The binder covers a patch of helices and neighbouring loops on a bacterial VapC family toxin, part of a type II toxin-antitoxin system. The surface mixes nonpolar side chains with charged ones, and the binder is a nanobody (VHH) of 117 residues.

Target sequence: MNILLDTHIILWSAAEEERISKRAIIEIESPANTLWYSPVSVWEILVLAEKGRIQIGPLHEKAVREMFKKLPLKEAALNTEVAVQSRLIDLPHQDPADRFLAATAVVYGFTMLTADKRILEARSFSTMPAVD

Starting binder: QVQLQESGGGLVQAGGSLRLSCKASGITSKRFVMTWYRQAPGKERELVALILAFGVTNTVDSVKGRFTISRDNVQNTVYLEMNNLKPEDTAVYYCNAQSMLGPEQYWGQGTQVTVSS

Here is the predicted structure of the unmutated complex.
């Protein structure tokens, strides 16, 4: 299957892998699955670093570019249909990053891997829990 | 109790090589940004090299091509390979661990590197 990682799962897989459930790790590591990220997650990680919410050294842009080069993730490009869907998708909150990620999953037919219970409870697209 | 223990410092002739080690205990170093800093007498402490949790490395321009940072996750140890050493590399070298996703930060006590001409 095609799995879209949310931003926190990308960070956990890079730095705190033990926070991801063993079931989710099996899916992440399976050769039957393809792993995807959105450029919105790249943007979110840069914002977190600028705010001091995460620590990736003084050269934020270089660190983030190198991180995504090393991770086995494919880019799910941001396009017009994703932007339109981000305004239409039925989610309980208005966080633009979450809406863009969910819209990416809808448009591409991906399963979103997340720990956010409100996203997991949405019935408008396919989701998978990253935690037990 | 968290400890970072540096070793491998000493006296070396210009053009020589040293390998510094920073052994971590009480933390898993792969979850941390591991950084080597150095401080020469009368100067401010400066960043030399770092390695991120996912293995991305950075070195400052003044040592680029001469120094290499690496990590052994099995031994929970970070290394600084220093080649073609110059007298201006003389300093106390400090290991630092900064949590990528949390507030924790730790320092080692330092190891002296002296490069003679």
């Amino acid at each position: 299957m095609n799995i879209l990682l949310d931003t926190h799962i990308i960070l956990w897989s890079a730095a705190e892998e033990e926070r991801i459930s063993k079931r989710a790790i099996i899916e992440i590591e399976s050769p039957a699955n393809t792993l995807w990220y959105s450029p919105v997650s790249v943007w979110e990680i840069l914002v977190l670093a600028e705010k001091g919410r995460i620590q990736i050294g003084p050269l934020h842009e270089k660190a983030v570019r190198e991180m995504f080069k090393k991770l086995p993730l494919k880019e799910a490009a941001l396009n017009t249909e994703v932007a339109v869907q981000s305004r239409l998708i039925d989610l309980p909150h208005q966080d633009p990053a979450d809406r863009f990620l969910a819209a990416t999953a809808v448009v591409y037919g991906f399963t979103m891997l997340t720990a956010d219970k409100r996203i997991l409870e949405a019935r408008s697209f396919s989701t998978m829990p990253a935690v037990d | 109790q968290v400890q970072l223990q540096e070793s491998g410092g000493g006296l070396v002739q210009a053009g020589g090589s040293l390998r510094l080690s920073c052994k971590a205990s009480g933390i898993t170093s792969k979850r941390f940004v591991m950084t080597w800093y150095r401080q020469a007498p009368g100067k401010e402490r400066e960043l030399v090299a770092l390695i991120l949790a996912f293995g991305v490395t950075n070195t400052v321009d003044s040592v680029k091509g001469r120094f290499t940072i690496s990590r052994d996750n099995v031994q929970n140890t970070v290394y600084l390979e220093m080649n073609n050493l110059k007298p201006e590399d003389t300093a106390v070298y400090y290991c630092n661990a900064q949590s990528m996703l949390g507030p924790e930060q730790y320092w080692g006590q330092g190891t002296q590197v002296t490069v003679s001409s």

Both chains are numbered sequentially, not by an antibody scheme. Every structure and outcome here comes from computation, with nothing measured in an assay. Each round tests one binder mutation against the baseline, the best design up to that point.

Relative to the starting baseline, leucine 101 to valine makes the nanobody a much poorer predicted binder. Leu101, in CDR3, rests against the target's Leu11, Ala15, Glu16 and Ile54. With valine, the complex cannot be modelled reliably. A shorter side chain that branches near the backbone may fail to fill this largely nonpolar site.

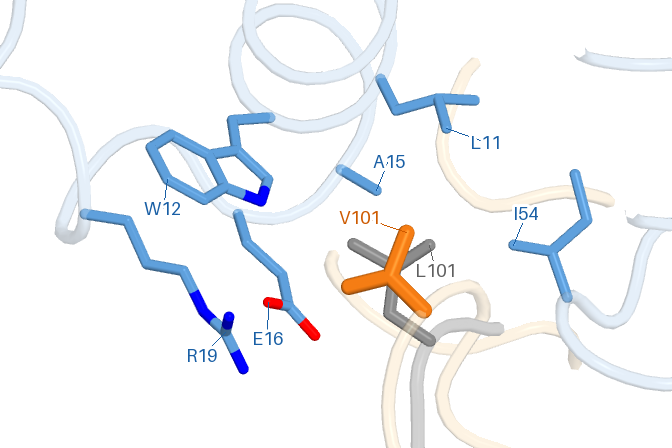
Leucine 101 to valine near target Leu11, Ala15, Glu16 and Ile54, with the old side chain gray, the new one orange and target residues blue. Throughout, dashed lines are the polar contacts of just the one model drawn; the discussion ignores those that don't recur across predictions.

Should leucine 101 to arginine be adopted, the target is expected to be held far more weakly. No dependable binding arrangement emerges. Although the target's Glu16 offers an opposite charge, arginine's long, charged side chain probably suits Leu11 and Ile54 poorly.

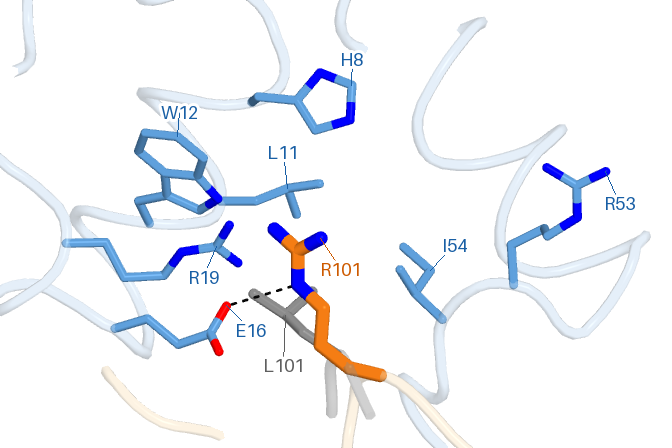
Leucine 101 to arginine, with target Leu11, Glu16, Arg19 and Ile54.

In the leucine 101 to tyrosine variant, predicted recognition of the target is much poorer. The binder's placement is again uncertain, so no new contacts can be read. A rigid ring tipped with a hydroxyl may be too bulky or too polar for the space leucine occupies.

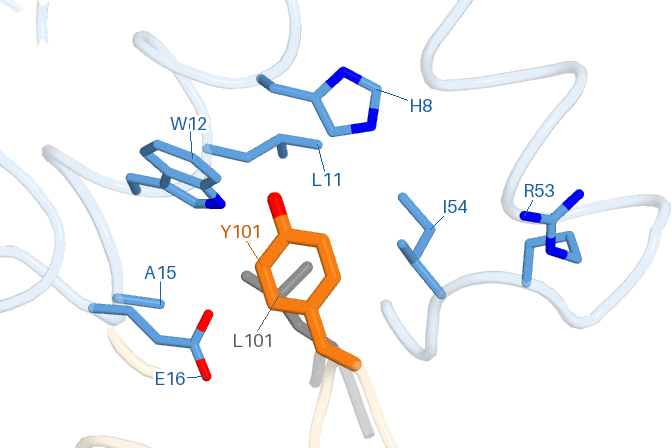
Leucine 101 to tyrosine, with target Leu11, Trp12, Glu16 and Ile54.

Per the model, phenylalanine 54 to tryptophan probably enhances recognition greatly. In CDR2, Phe54 touches the target's Ala14 and Met67. Tryptophan keeps both, extends to Ile56, Ala63 and Glu66, and hydrogen-bonds to the Ala63 backbone, while its own backbone bonds to Lys70. The larger ring, with an NH that phenylalanine lacks, seems to fit this site more fully.

Elsewhere, the backbone of binder Thr57 gains a hydrogen bond to target Lys62, binder Asn58 meets target Leu59, and binder Met100 meets target Leu11, while binder Val56 loses touch with target Lys70. Trp54 joins the baseline.

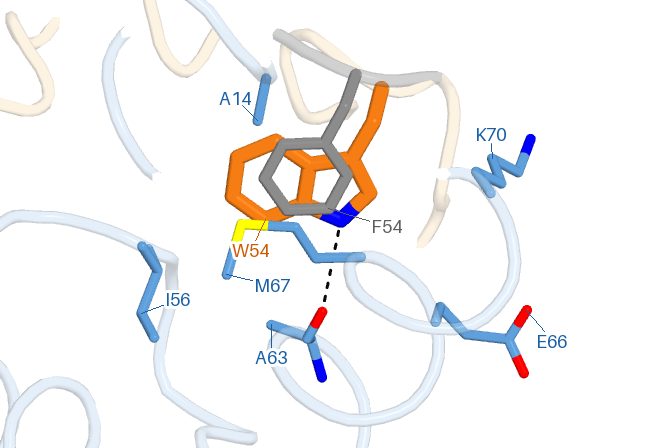
Phenylalanine 54 to tryptophan, with target Ala14, Ile56, Ala63, Glu66, Met67 and Lys70.

Against this baseline, glycine 55 to tryptophan makes the nanobody a far poorer predicted binder. Gly55 has no lasting contact with the target, and the variant yields no trustworthy complex. Glycine may permit a CDR2 turn that tryptophan strains, or there may be no room for the ring.

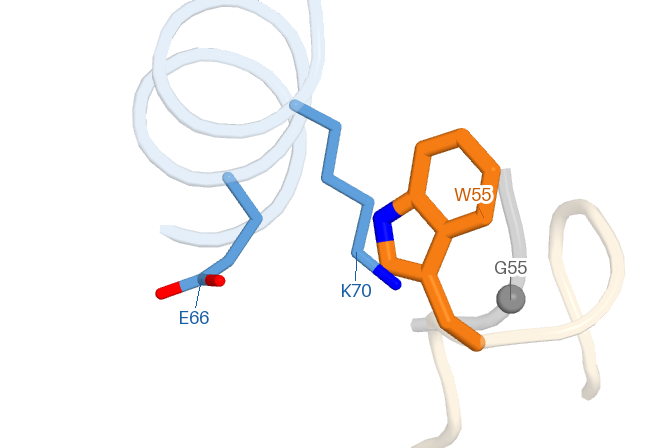
Glycine 55 to tryptophan, laid onto the earlier design's pose, with target Glu66 and Lys70.

With leucine 50 changed to tyrosine, the target is predicted to be held more weakly. Leu50, in CDR2, lies against the target's Pro58. Tyrosine keeps that contact and also reaches Gly57, so touching more of the target does not guarantee a better fit. The contacts leave the decline unexplained.

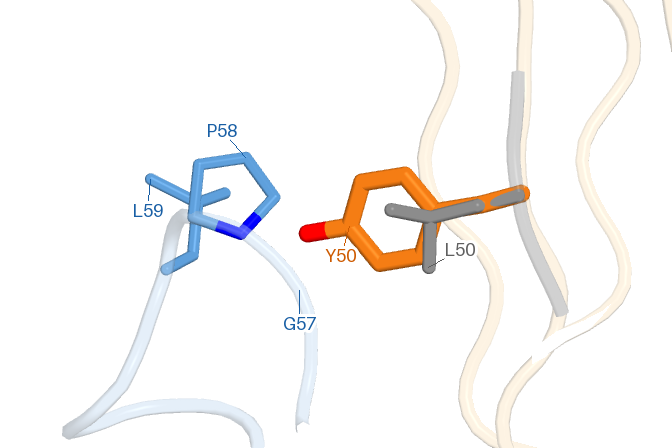
Leucine 50 to tyrosine, with target Gly57, Pro58 and Leu59.

In the leucine 50 to valine variant, computed recognition is poorer. Valine still meets the target's Pro58, so no lost partner accounts for the result. With both a larger and a smaller replacement faring worse, leucine's size and shape may be the closer match. Leu50 stays.

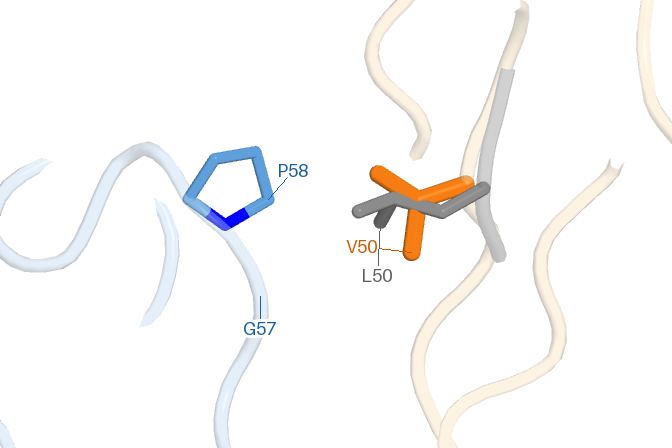
Leucine 50 to valine, with target Gly57 and Pro58.

The model suggests that tryptophan 54 to glutamine severely impairs recognition. Trp54 spreads across the target from Ala14 to Met67, whereas the glutamine variant has no clear docking position. Glutamine can donate hydrogen bonds too, so the broad aromatic face is probably what is missed.

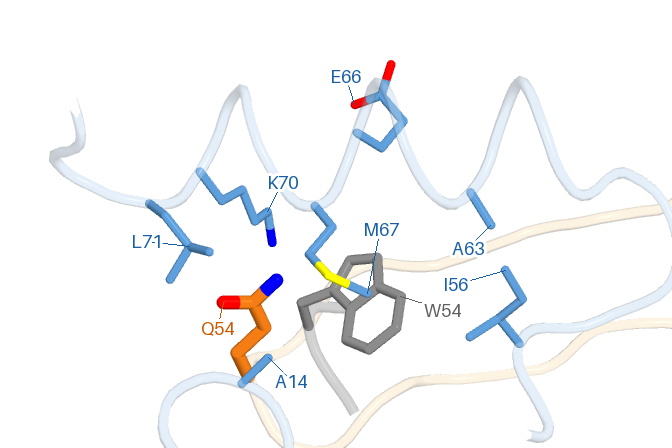
Tryptophan 54 to glutamine, with target Ala14, Ile56, Ala63, Glu66 and Met67.

Relative to the baseline, leucine 101 to glutamate gives a much poorer predicted binder. Leu101 here touches the target's Leu11, Glu16 and Ile54. Glutamate keeps Ile54, hydrogen-bonds to His8 and forms a salt bridge with Arg19, but it loses Leu11 and brings a negative charge close to Glu16. Repulsion and lost nonpolar contact plausibly outweigh the new bonds.

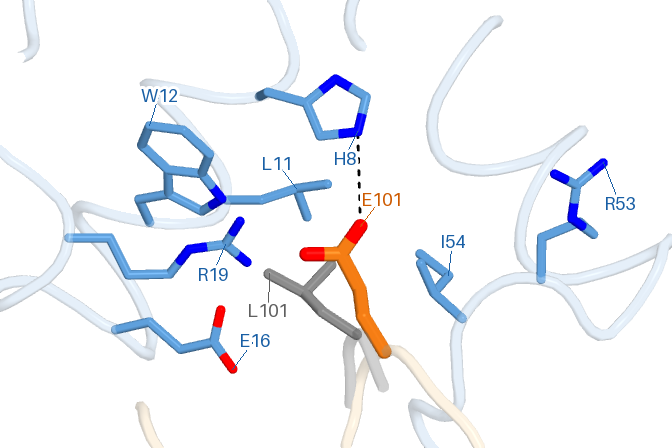
Leucine 101 to glutamate, with target His8, Leu11, Glu16, Arg19 and Ile54.

If leucine 101 becomes methionine, the target is expected to be held about equally tightly. Methionine retains the target's Leu11 and Glu16, trading Ile54 for His8 and Trp12. Taken together, the variants suggest that this site accepts a flexible, nonpolar side chain of roughly leucine's volume. With no clear gain, the baseline keeps Leu101.

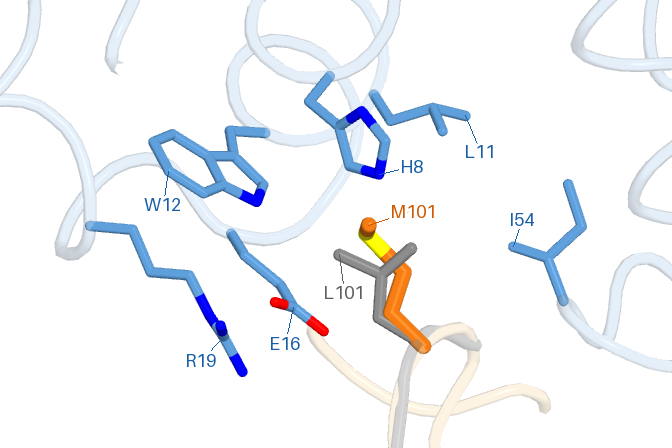
Leucine 101 to methionine, with target His8, Leu11, Trp12, Glu16 and Ile54.

In the arginine 31 to phenylalanine variant, modelled recognition is poorer. Arg31, in CDR1, lies along the target's Glu18 and forms a salt bridge with it. Phenylalanine only grazes Ala15 and Glu18. Losing the charge pair, with little packing in return, is the likely cost.

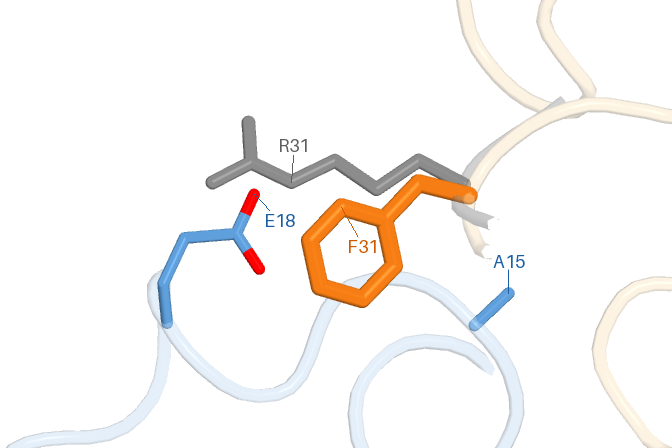
Arginine 31 to phenylalanine, with target Ala15 and Glu18.

Per the model, leucine 52 to proline probably impairs recognition severely. Leu52, in CDR2, nestles against the target's Ile56 and Ala63, and with proline no reliable complex is found. Proline has less reach and restricts the backbone, which could disturb the loop carrying the binder's Trp54.

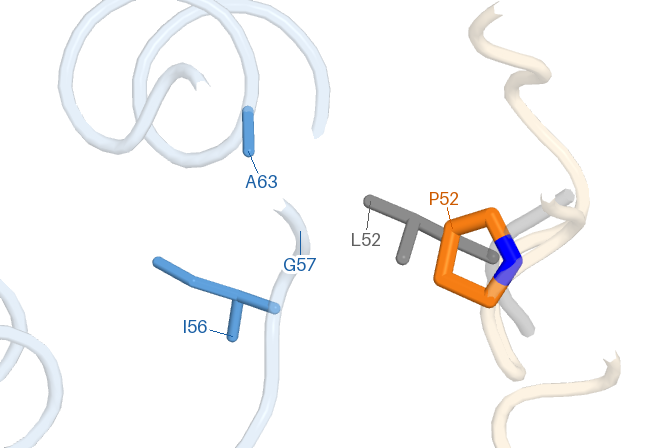
Leucine 52 to proline, with target Ile56, Gly57 and Ala63.

Compared with the baseline, valine 33 to alanine makes the nanobody a roughly equivalent predicted binder. Val33, in CDR1, touches the target's Gln55, while alanine makes no persistent contact. That interaction therefore appears to contribute little. Val33 is retained.

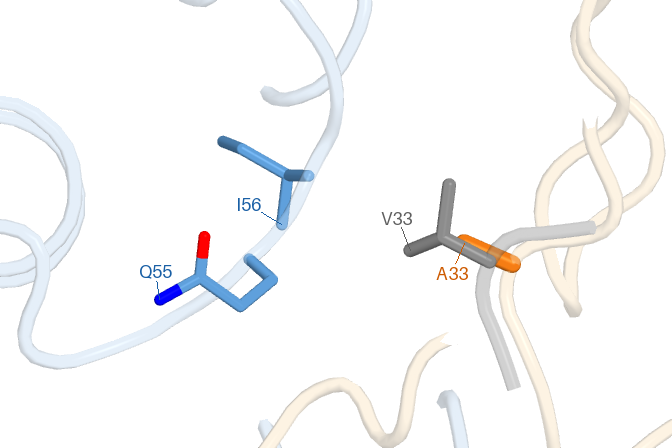
Valine 33 to alanine, with target Gln55 and Ile56.

Should leucine 52 to phenylalanine be adopted, the predicted hold on the target is far weaker. The variant cannot be placed with confidence. Phenylalanine is nonpolar like leucine, so the space beside the target's Ile56 and Ala63 seems selective for shape, suiting neither this ring nor proline.

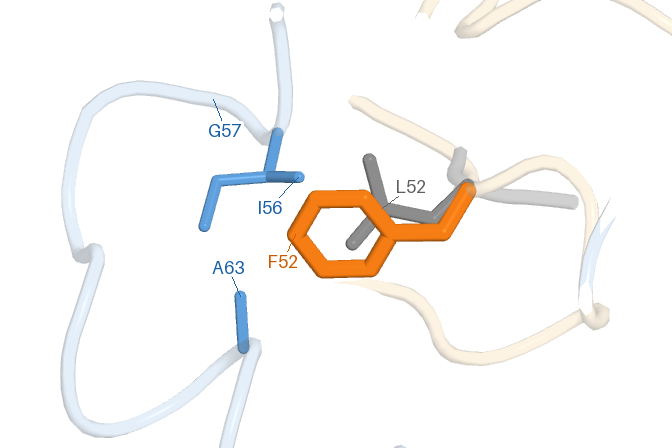
Leucine 52 to phenylalanine, with target Ile56, Gly57 and Ala63.

In the valine 56 to serine variant, predicted recognition is better. Val56, in CDR2, sets a nonpolar side chain against the target's Glu66. Serine preserves the contact and adds a hydrogen bond, and a small hydroxyl is probably the more suitable neighbour for a carboxylate. Ser56 is carried forward alongside Trp54.

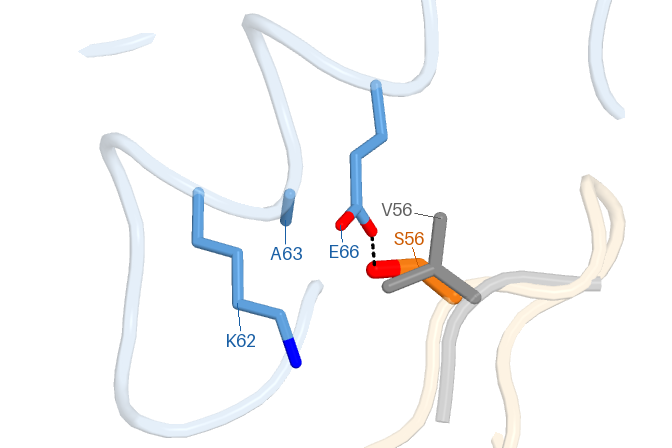
Valine 56 to serine, with target Lys62, Ala63 and Glu66.

According to the model, tryptophan 54 to tyrosine probably impairs recognition. Tyrosine keeps the target's Ala14, Glu66 and Met67 and a hydrogen bond to the Ala63 backbone. It no longer sits snugly against Ile56 or Ala63, and it touches Lys70 without the earlier backbone bond. Binder Val33 also loses target Gln55, and binder Met100 loses target Leu11. A single ring apparently covers too little of this site, consistent with the phenylalanine result.

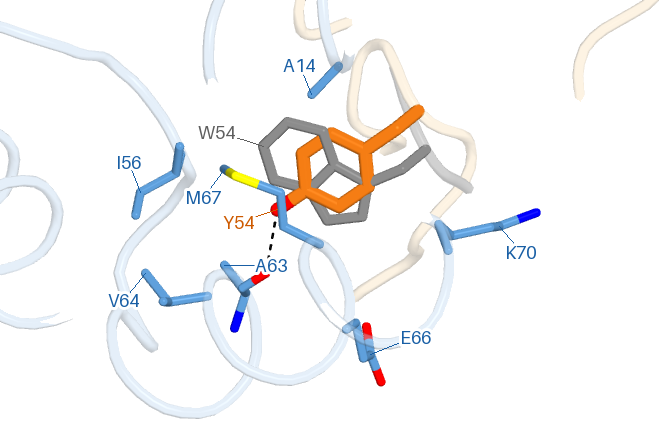
Tryptophan 54 to tyrosine, with target Ala14, Ile56, Ala63, Glu66, Met67 and Lys70.

Relative to the baseline, asparagine 58 to glutamine makes the nanobody a better predicted binder. Asn58, in CDR2, rests against the target's Leu59. Glutamine keeps that contact, adds Gly57 and hydrogen-bonds to the backbone of Ile56 and Leu59. The extra methylene seems to bring the amide within reach of the target loop's main chain. Gln58 enters the baseline.

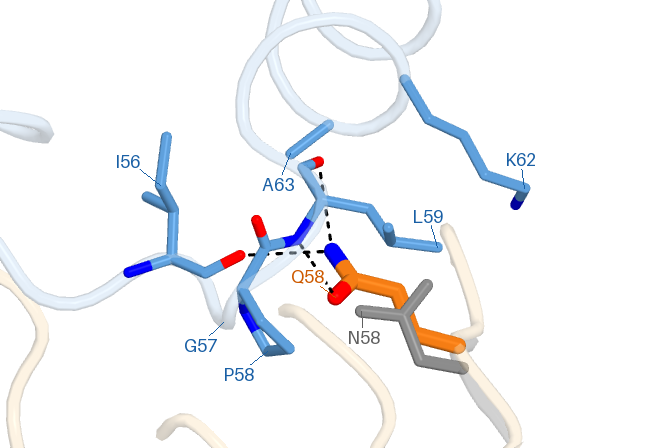
Asparagine 58 to glutamine, with target Ile56, Gly57, Pro58 and Leu59.

With glutamine 58 changed to methionine, the target is expected to be held much more weakly. Methionine lies against the target's Pro58 and Leu59 but gives up the hydrogen bonds to the Ile56 and Leu59 backbone. Since the side chains are similar in length, the amide is probably what matters. Gln58 stays.

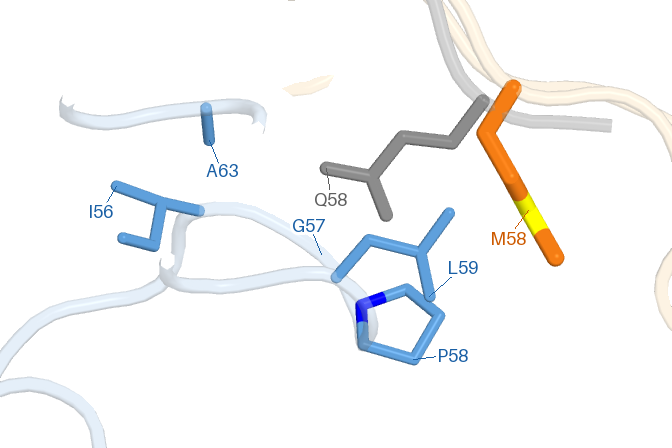
Glutamine 58 to methionine, with target Ile56, Gly57, Pro58 and Leu59.

The best design overall combines phenylalanine 54 to tryptophan, valine 56 to serine and asparagine 58 to glutamine, all in CDR2. Its interface is modelled with confidence, and it is predicted to bind far better than the starting nanobody.

Final binder: QVQLQESGGGLVQAGGSLRLSCKASGITSKRFVMTWYRQAPGKERELVALILAWGSTQTVDSVKGRFTISRDNVQNTVYLEMNNLKPEDTAVYYCNAQSMLGPEQYWGQGTQVTVSS

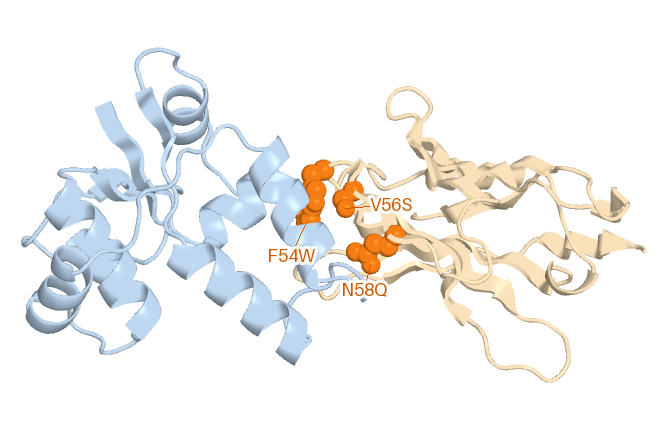
The whole final complex, with the target pale blue, the binder pale orange and side chains that differ from the start as orange spheres.

Against this target, the predictions favor a CDR2 that pairs close nonpolar fit with well-placed hydrogen bonds. Binder position 54 does best with tryptophan, spanning the target's Ala14, Ile56, Ala63 and Met67. Position 56 prefers a small hydroxyl beside target Glu66, and position 58 an amide long enough to reach the backbone of target Ile56 and Leu59. Leucine is favored at 50 and 52, and glycine over tryptophan at 55.

Outside CDR2, the predictions favor arginine at binder position 31, opposite target Glu18, and leucine or methionine at 101, while 33 tolerates alanine. Binder Gln98 and Met100 both contact target Gln55 throughout the starting and final models but are untested. The changes they disfavor are charged, aromatic or short branched side chains at 101, the tested shape changes at 50 and 52, a smaller side chain at 54, and nonpolar replacements that remove the salt bridge at 31 or the hydrogen bonds at 58.